# A minibinder against a Pseudomonas aeruginosa integrating conjugative element protein

The starting design is an 88-residue helical minibinder that sits across strands, loops and a helix of its target, an integrating conjugative element protein from Pseudomonas aeruginosa.

Target: PTPRVPATPADQAAMLPLRSSKLPPGTVARRVTEAPGLRPFAVLGADDASRVWLQRRAAALRERGAVGLVVNVETAQSLARLRALVPGVPLAPVAGDDLADRLGLRHYPALITATGIEQ

Starting design: SSKYFKNAEAEAAVLISPLFLDFQEETGGKMTPKELLEKLKKAYKKDPKSRSFAIYMAKGALEELEKSDDPEDKKLAKEYREFLKKIE

Here is the predicted structure of the unmutated complex.
Amino acid sequence: PTPRVPATPADQAAMLPLRSSKLPPGTVARRVTEAPGLRPFAVLGADDASRVWLQRRAAALRERGAVGLVVNVETAQSLARLRALVPGVPLAPVAGDDLADRLGLRHYPALITATGIEQ
Amino acid sequence: SSKYFKNAEAEAAVLISPLFLDFQEETGGKMTPKELLEKLKKAYKKDPKSRSFAIYMAKGALEELEKSDDPEDKKLAKEYREFLKKIE
Repeated sequence: PTPRVPATPADQAAMLPLRSSKLPPGTVARRVTEAPGLRPFAVLGADDASRVWLQRRAAALRERGAVGLVVNVETAQSLARLRALVPGVPLAPVAGDDLADRLGLRHYPALITATGIEQ
Repeated sequence: SSKYFKNAEAEAAVLISPLFLDFQEETGGKMTPKELLEKLKKAYKKDPKSRSFAIYMAKGALEELEKSDDPEDKKLAKEYREFLKKIE
């Protein structure tokens, strides 16, 4: 069964603080993959590097219809600030440790596509 | 968000699902669209609760196949459409 990610602001606030302790911010090396069917998505936190990264890529993410998975965020206010930085790029809070471990992703921010992982 | 989902939260749920993650581990992050279809058919046969995941992945792969002029990709696209007809 597909796990659920709460959609209402109150239910999302109840998830916080959201900590993915095995997935810290850092440098992400480019990796070539082949994952047909996978639509692009970003993995990010609420740190300064994630915010700058997201702002620089906002137009491209919007054009591609990418969703952002926010894997470390302490407060609803911080999550709202991220959303305000990039209107039109949907952001969902998600515990990221299992996702990152199974994808071999050691750091964020990163863009994951059908053809690769990059920063 | 994808045009195939109501919102980012629904798409996120598919992305964090054990099925998607199992596929990535099994293939080392590399599989062809033909291999994907076989895995989706097997997953759905084993557990029809994988329906949302199967639709998500199949539609994404079909979209890319439909851009191709390659006759083999067109043939595979037809197989994807038949699969989707069965499970949608």

The binder's first helix lies along target V67, F41 and A92. Its second meets target L38, L99 and R102, while the third and fourth cover the target loop from P36 to R39. All structures and outcomes here are computed, with no experimental confirmation. Each candidate mutates the incumbent, the best binder design so far.

## Candidate 1

The sequence containing E to K at position 25 is predicted to bind more loosely. Binder E25 forms a salt bridge with target R102, which lysine would probably repel. The variant has no reliable pose.

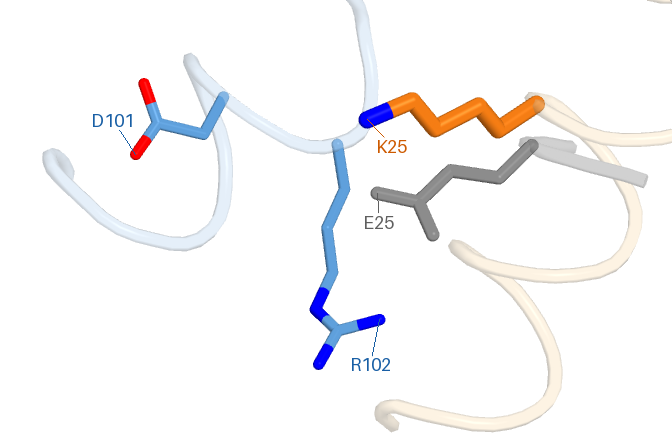
E to K at position 25 near target D101 and R102, with the old side chain gray, the new orange and target residues blue. The close-ups each come from a single predicted structure, whose polar contacts are dashed; the description keeps to bonds found in a majority of the models.

## Candidate 2

Once D to Q at position 22 is in the sequence, predicted affinity is about unchanged. A salt bridge with target R102 becomes a glancing contact, so it appears dispensable. The incumbent stays.

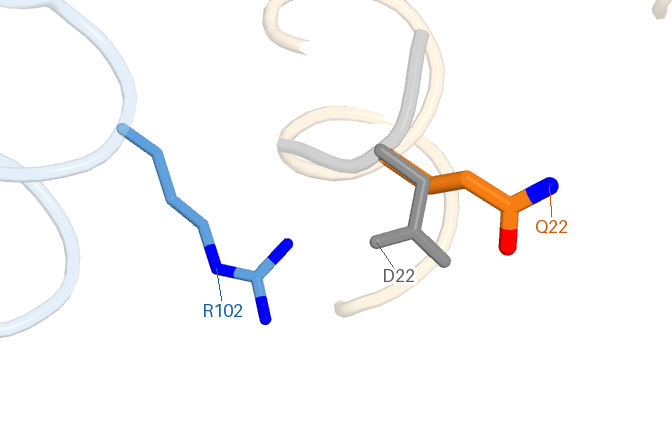
D to Q at position 22, with target R102.

## Candidate 3

The predicted consequence of S to M at position 17, Q to M at 24 and G to Y at 60 is weakened binding. Binder G60 grazes target G37, perhaps leaving no room for a ring, but the pose is uncertain and no mutation is isolated.

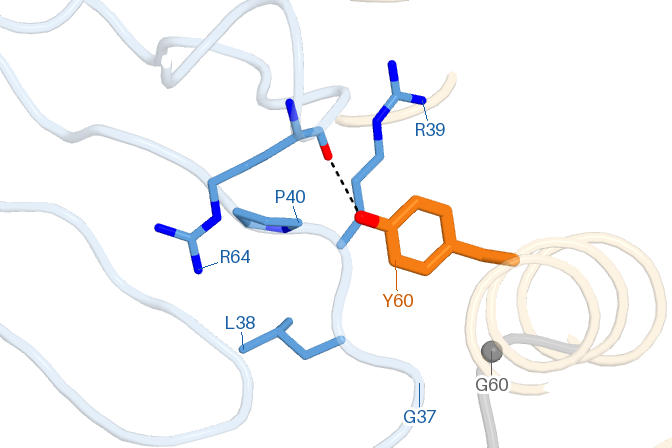
G to Y at position 60, with target G37, L38 and R39.

## Candidate 4

The sequence containing A to R at position 13, L to E at 21 and G to T at 29 is modelled as binding more loosely. No clear pose emerges. One possible cause is a charge replacing the leucine that rests against target L99 and R102.

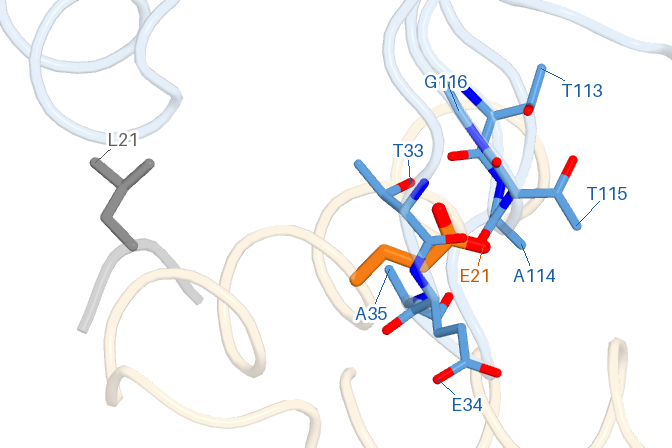
L to E at position 21, overlaid on the incumbent's pose, with target T33, E34 and A35.

## Candidate 5

Once S to Y at position 1, V to S at 14 and D to Y at 22 are present, expected affinity is lower. The contacts offer little explanation: the replaced residues supply only a light touch on target P90 and an apparently dispensable salt bridge.

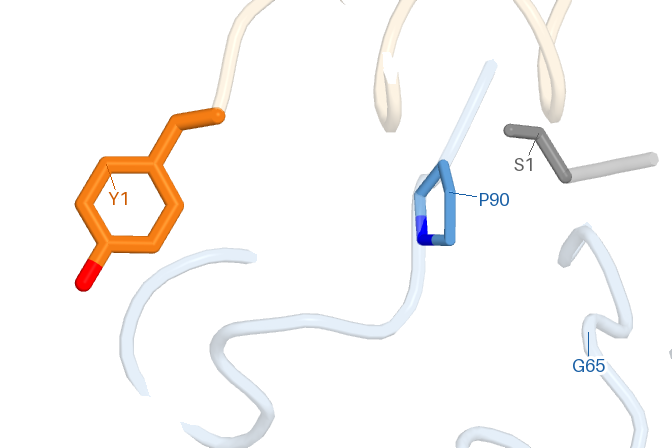
S to Y at position 1, overlaid on the incumbent's pose, with target G65 and P90.

## Candidate 6

The computed consequence of L to Y at position 19, L to W at 21 and K to E at 59 is greatly strengthened binding. Binder W21 keeps leucine's contacts with target L99 and R102 and adds L38 and L103, suggesting that its broad ring suits this leucine-rich patch. Binder Y19 makes no lasting contact, while E59 brings a negative charge near target R39. Backbone hydrogen bonds to target E34 are lost. Credit cannot be divided, and all three mutations carry forward.

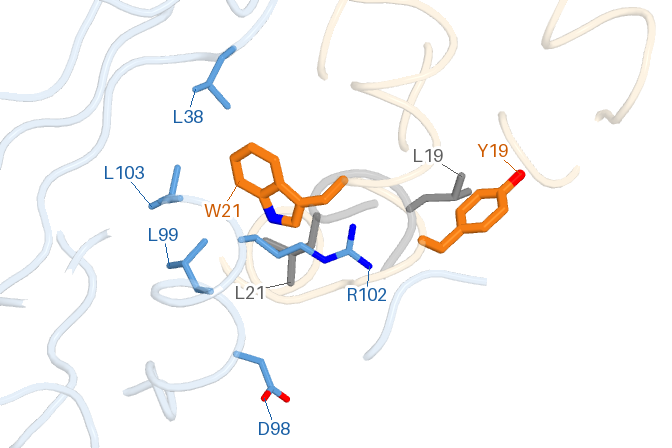
L to W at position 21 and L to Y at 19, with target L38, L99, R102 and L103.

## Candidate 7

The sequence containing E to R at position 9, W to F at 21 and Y to P at 56 is predicted to bind far more loosely. Binder E9 pairs with target R83 and hydrogen-bonds to Q12. Arginine could repel R83 and proline could disrupt the binder's fourth helix, though no dependable pose confirms either.

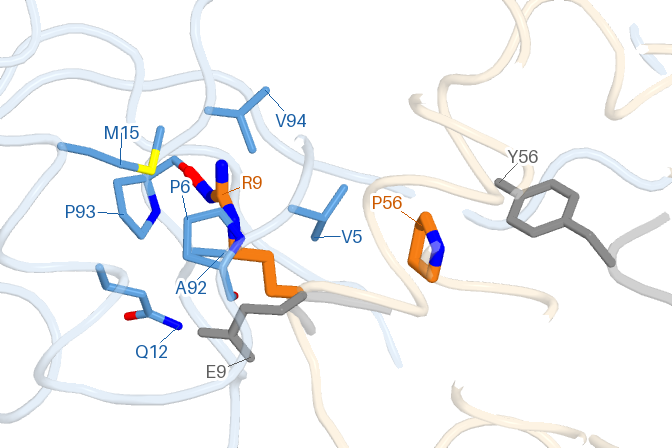
E to R at position 9 and Y to P at 56, with target V5, Q12 and A92.

## Candidate 8

Once E to I at position 11 is introduced, modelled affinity is much lower. Isoleucine retains contact with target V67 but forfeits the salt bridge to R39, suggesting that charge matters here. Binder D22 and S52 also lose polar contacts.

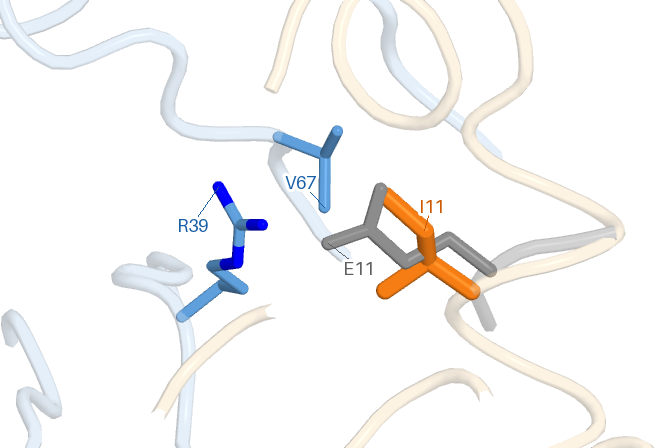
E to I at position 11, with target R39 and V67.

## Candidate 9

The expected consequence of A to E at position 12 is sharply weakened binding. Alanine sits lightly against target V5, L69, A92 and V94. The variant cannot be placed reliably, plausibly because this nonpolar hollow accommodates neither its bulk nor its charge.

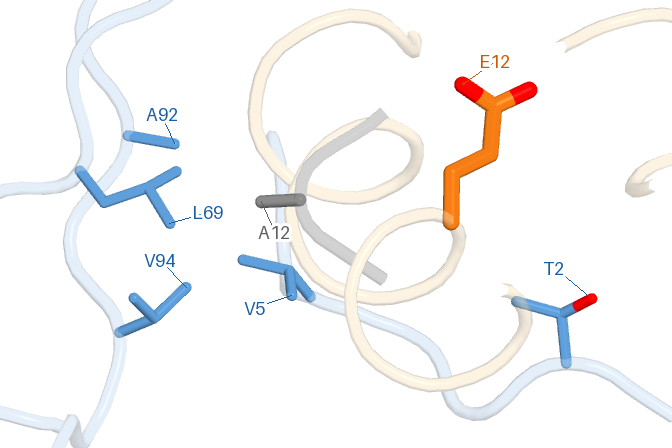
A to E at position 12, overlaid on the incumbent's pose, with target V5, L69, A92 and V94.

## Candidate 10

The sequence containing W to F at position 21, G to I at 28 and G to Y at 60 is computed to bind far more loosely. Its pose is unresolved. The glycines lie beside target P36 and G37, where bulk may clash, and phenylalanine may cover less of the leucine patch.

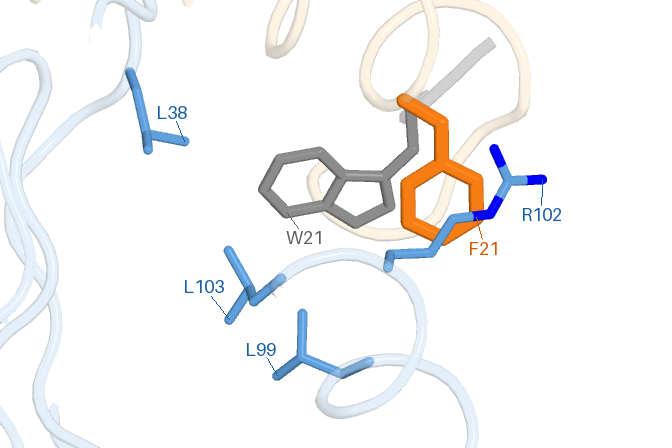
W to F at position 21, overlaid on the incumbent's pose, with target L38, L99, R102 and L103.

## Candidate 11

Once S to L at position 52 is in place, predicted affinity is higher. Serine's hydrogen bond to target T2 disappears and leucine finds no steady partner, so the benefit is probably indirect: binder F5 and Y56 gain contacts with target R39, and binder M57 with target G37. L52 joins the incumbent.

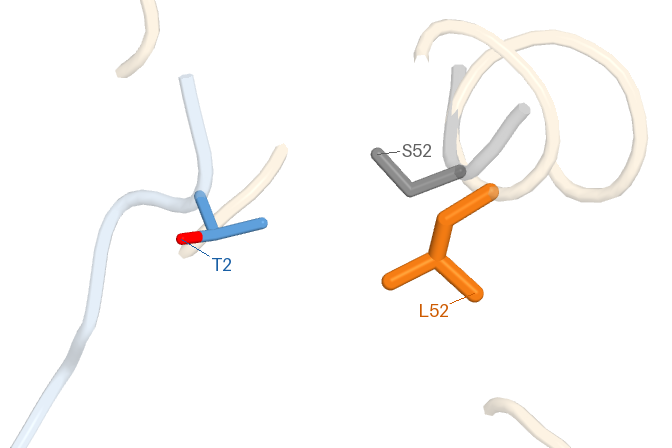
S to L at position 52, with target T2.

## Candidate 12

The modelled consequence of S to A at position 17, K to Q at 30 and Y to F at 56 is greatly weakened binding. Phenylalanine lacks the hydroxyl that bonds to the backbone of target R39. That may contribute, but binder K30 also contacts target E34, and the new pose is uncertain.

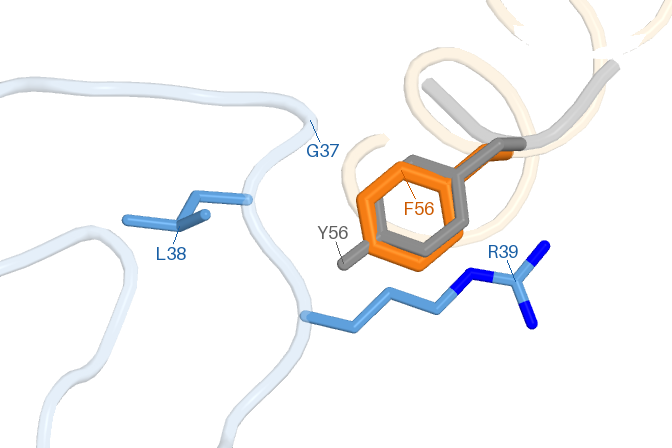
Y to F at position 56, overlaid on the incumbent's pose, with target G37, L38 and R39.

## Candidate 13

The sequence containing I to S at position 16, W to L at 21 and F to Y at 53 is expected to bind more loosely. Serine only brushes target V94, where isoleucine packs, a plausible loss of hydrophobic burial. Binder L21 gives up target L38 and L103 while reaching D98, and binder Y53 stays off the interface.

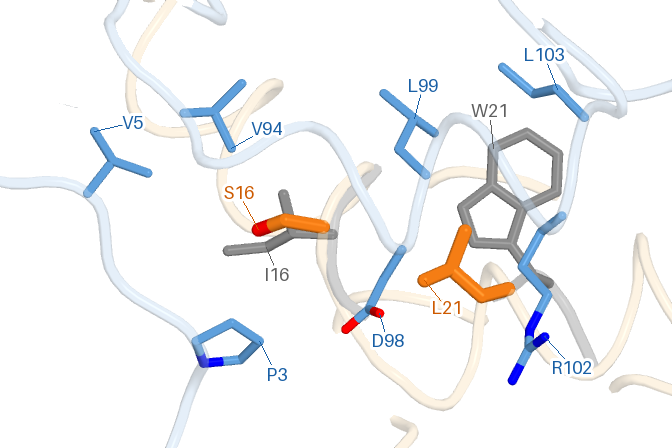
W to L at position 21 and I to S at 16, with target V94, D98, L99 and R102.

## Candidate 14

Once A to M at position 12 is included, computed affinity is lower. Methionine reaches further than alanine, to target V67, P90 and L91, but binder A8 loses its hold on V67 and L91. The larger side chain seems to crowd out its neighbour.

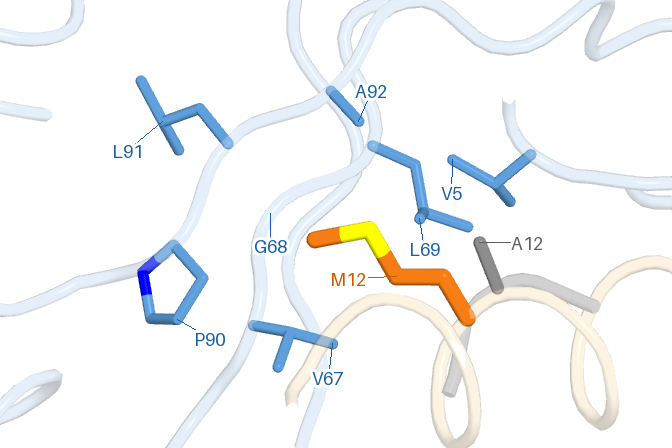
A to M at position 12, with target V5, V67, L69 and L91.

## Candidate 15

The predicted consequence of W to L at position 21, E to A at 25 and M to S at 31 is strengthened binding. Binder L21 covers less of the leucine patch, but its backbone hydrogen-bonds to target R102, and binder L15 and F20 now meet target L99. Position 31 exchanges packing against target P36 for a backbone hydrogen bond with E34. These gains apparently outweigh the lost salt bridges to R102, and all three mutations enter the incumbent.

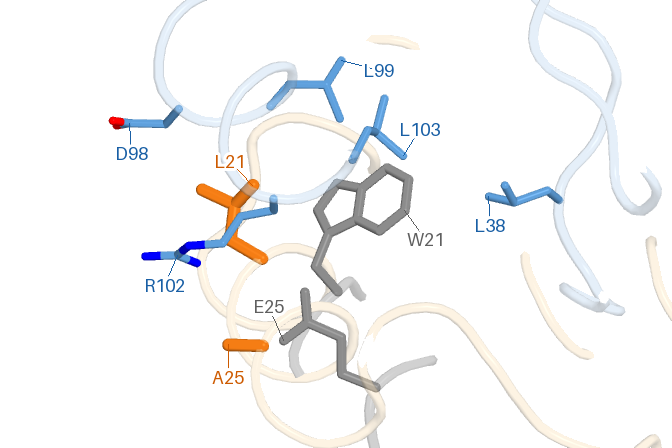
W to L at position 21 and E to A at 25, with target D98, L99 and R102.

## Candidate 16

The sequence containing F to L at position 5, A to I at 8 and F to A at 20 is predicted to bind far more loosely. No firm pose results. Rings lying against target R39, L38 and L99 are removed, and isoleucine may overfill alanine's place beside target V67 and P90.

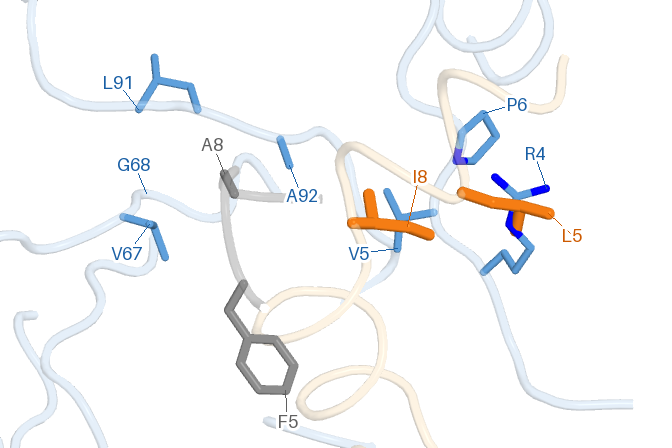
A to I at position 8 and F to L at 5, overlaid on the incumbent's pose, with target V67, L91 and A92.

## Candidate 17

Once F to E at position 20, K to R at 30 and M to N at 57 are present, expected affinity is much lower. Polar groups replace nonpolar side chains facing target G37, L38 and L99. Burying them is probably costly, although the variant's placement is unclear.

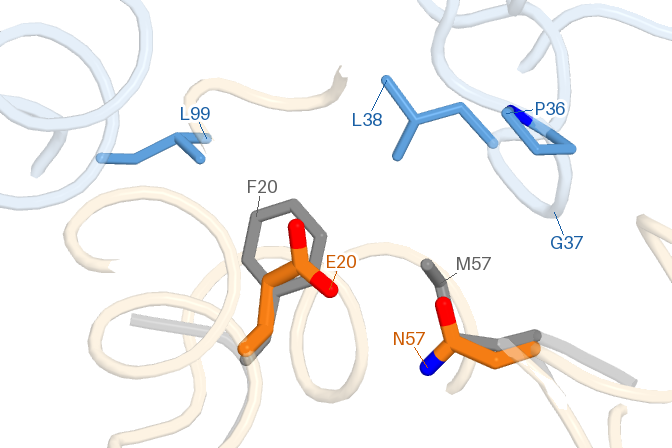
F to E at position 20 and M to N at 57, overlaid on the incumbent's pose, with target G37, L38 and L99.

## Candidate 18

The computed consequence of F to W at position 20, L to M at 21 and I to S at 55 is greatly weakened binding. Tryptophan adds contacts with target R102 and L103, methionine adds L99, and position 55 loses a faint touch on R39. Binder L15 and A61, however, leave target L99 and P36, so the added bulk may disturb the wider fit.

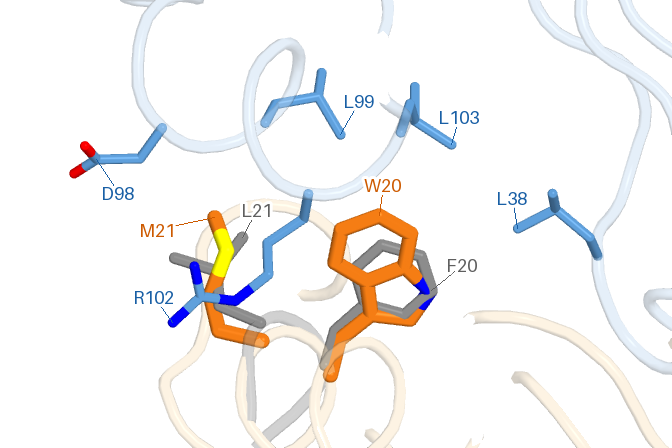
L to M at position 21 and F to W at 20, with target L38, L99, R102 and L103.

## What the target asks of a binder

Candidate 15 is the best design overall, with far stronger predicted binding than the start. It carries Y19, A25, S31, L52 and E59, with leucine again at position 21.

Final design: SSKYFKNAEAEAAVLISPYFLDFQAETGGKSTPKELLEKLKKAYKKDPKSRLFAIYMAEGALEELEKSDDPEDKKLAKEYREFLKKIE

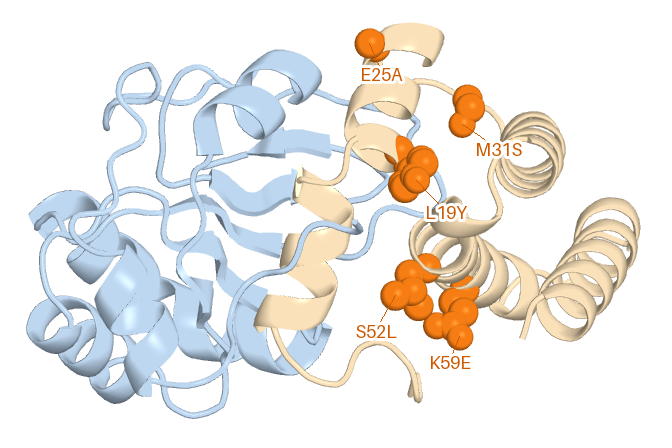
The final complex, with the target pale blue, the binder pale orange and side chains differing from the start as orange spheres.

The predictions favor small residues at binder positions 8 and 12 against the target's strands, and hydrophobic L15, I16 and F20 against target F41, V94, L38 and L99. Position 21 accepts leucine or tryptophan, depending on the accompanying mutations. Favored designs keep binder E9 beside target R83, place binder E11, Y56 and E59 around target R39, and can do without salt bridges to target R102.

The predictions disfavor lysine at position 25, isoleucine at 11, and bulk or charge at 12. Less certainly, because these mutations come only in combinations, they also discourage polar residues at 16, 20 and 21, replacement of Y56 and a ring at 60. Extra contacts alone do not ensure better predicted binding.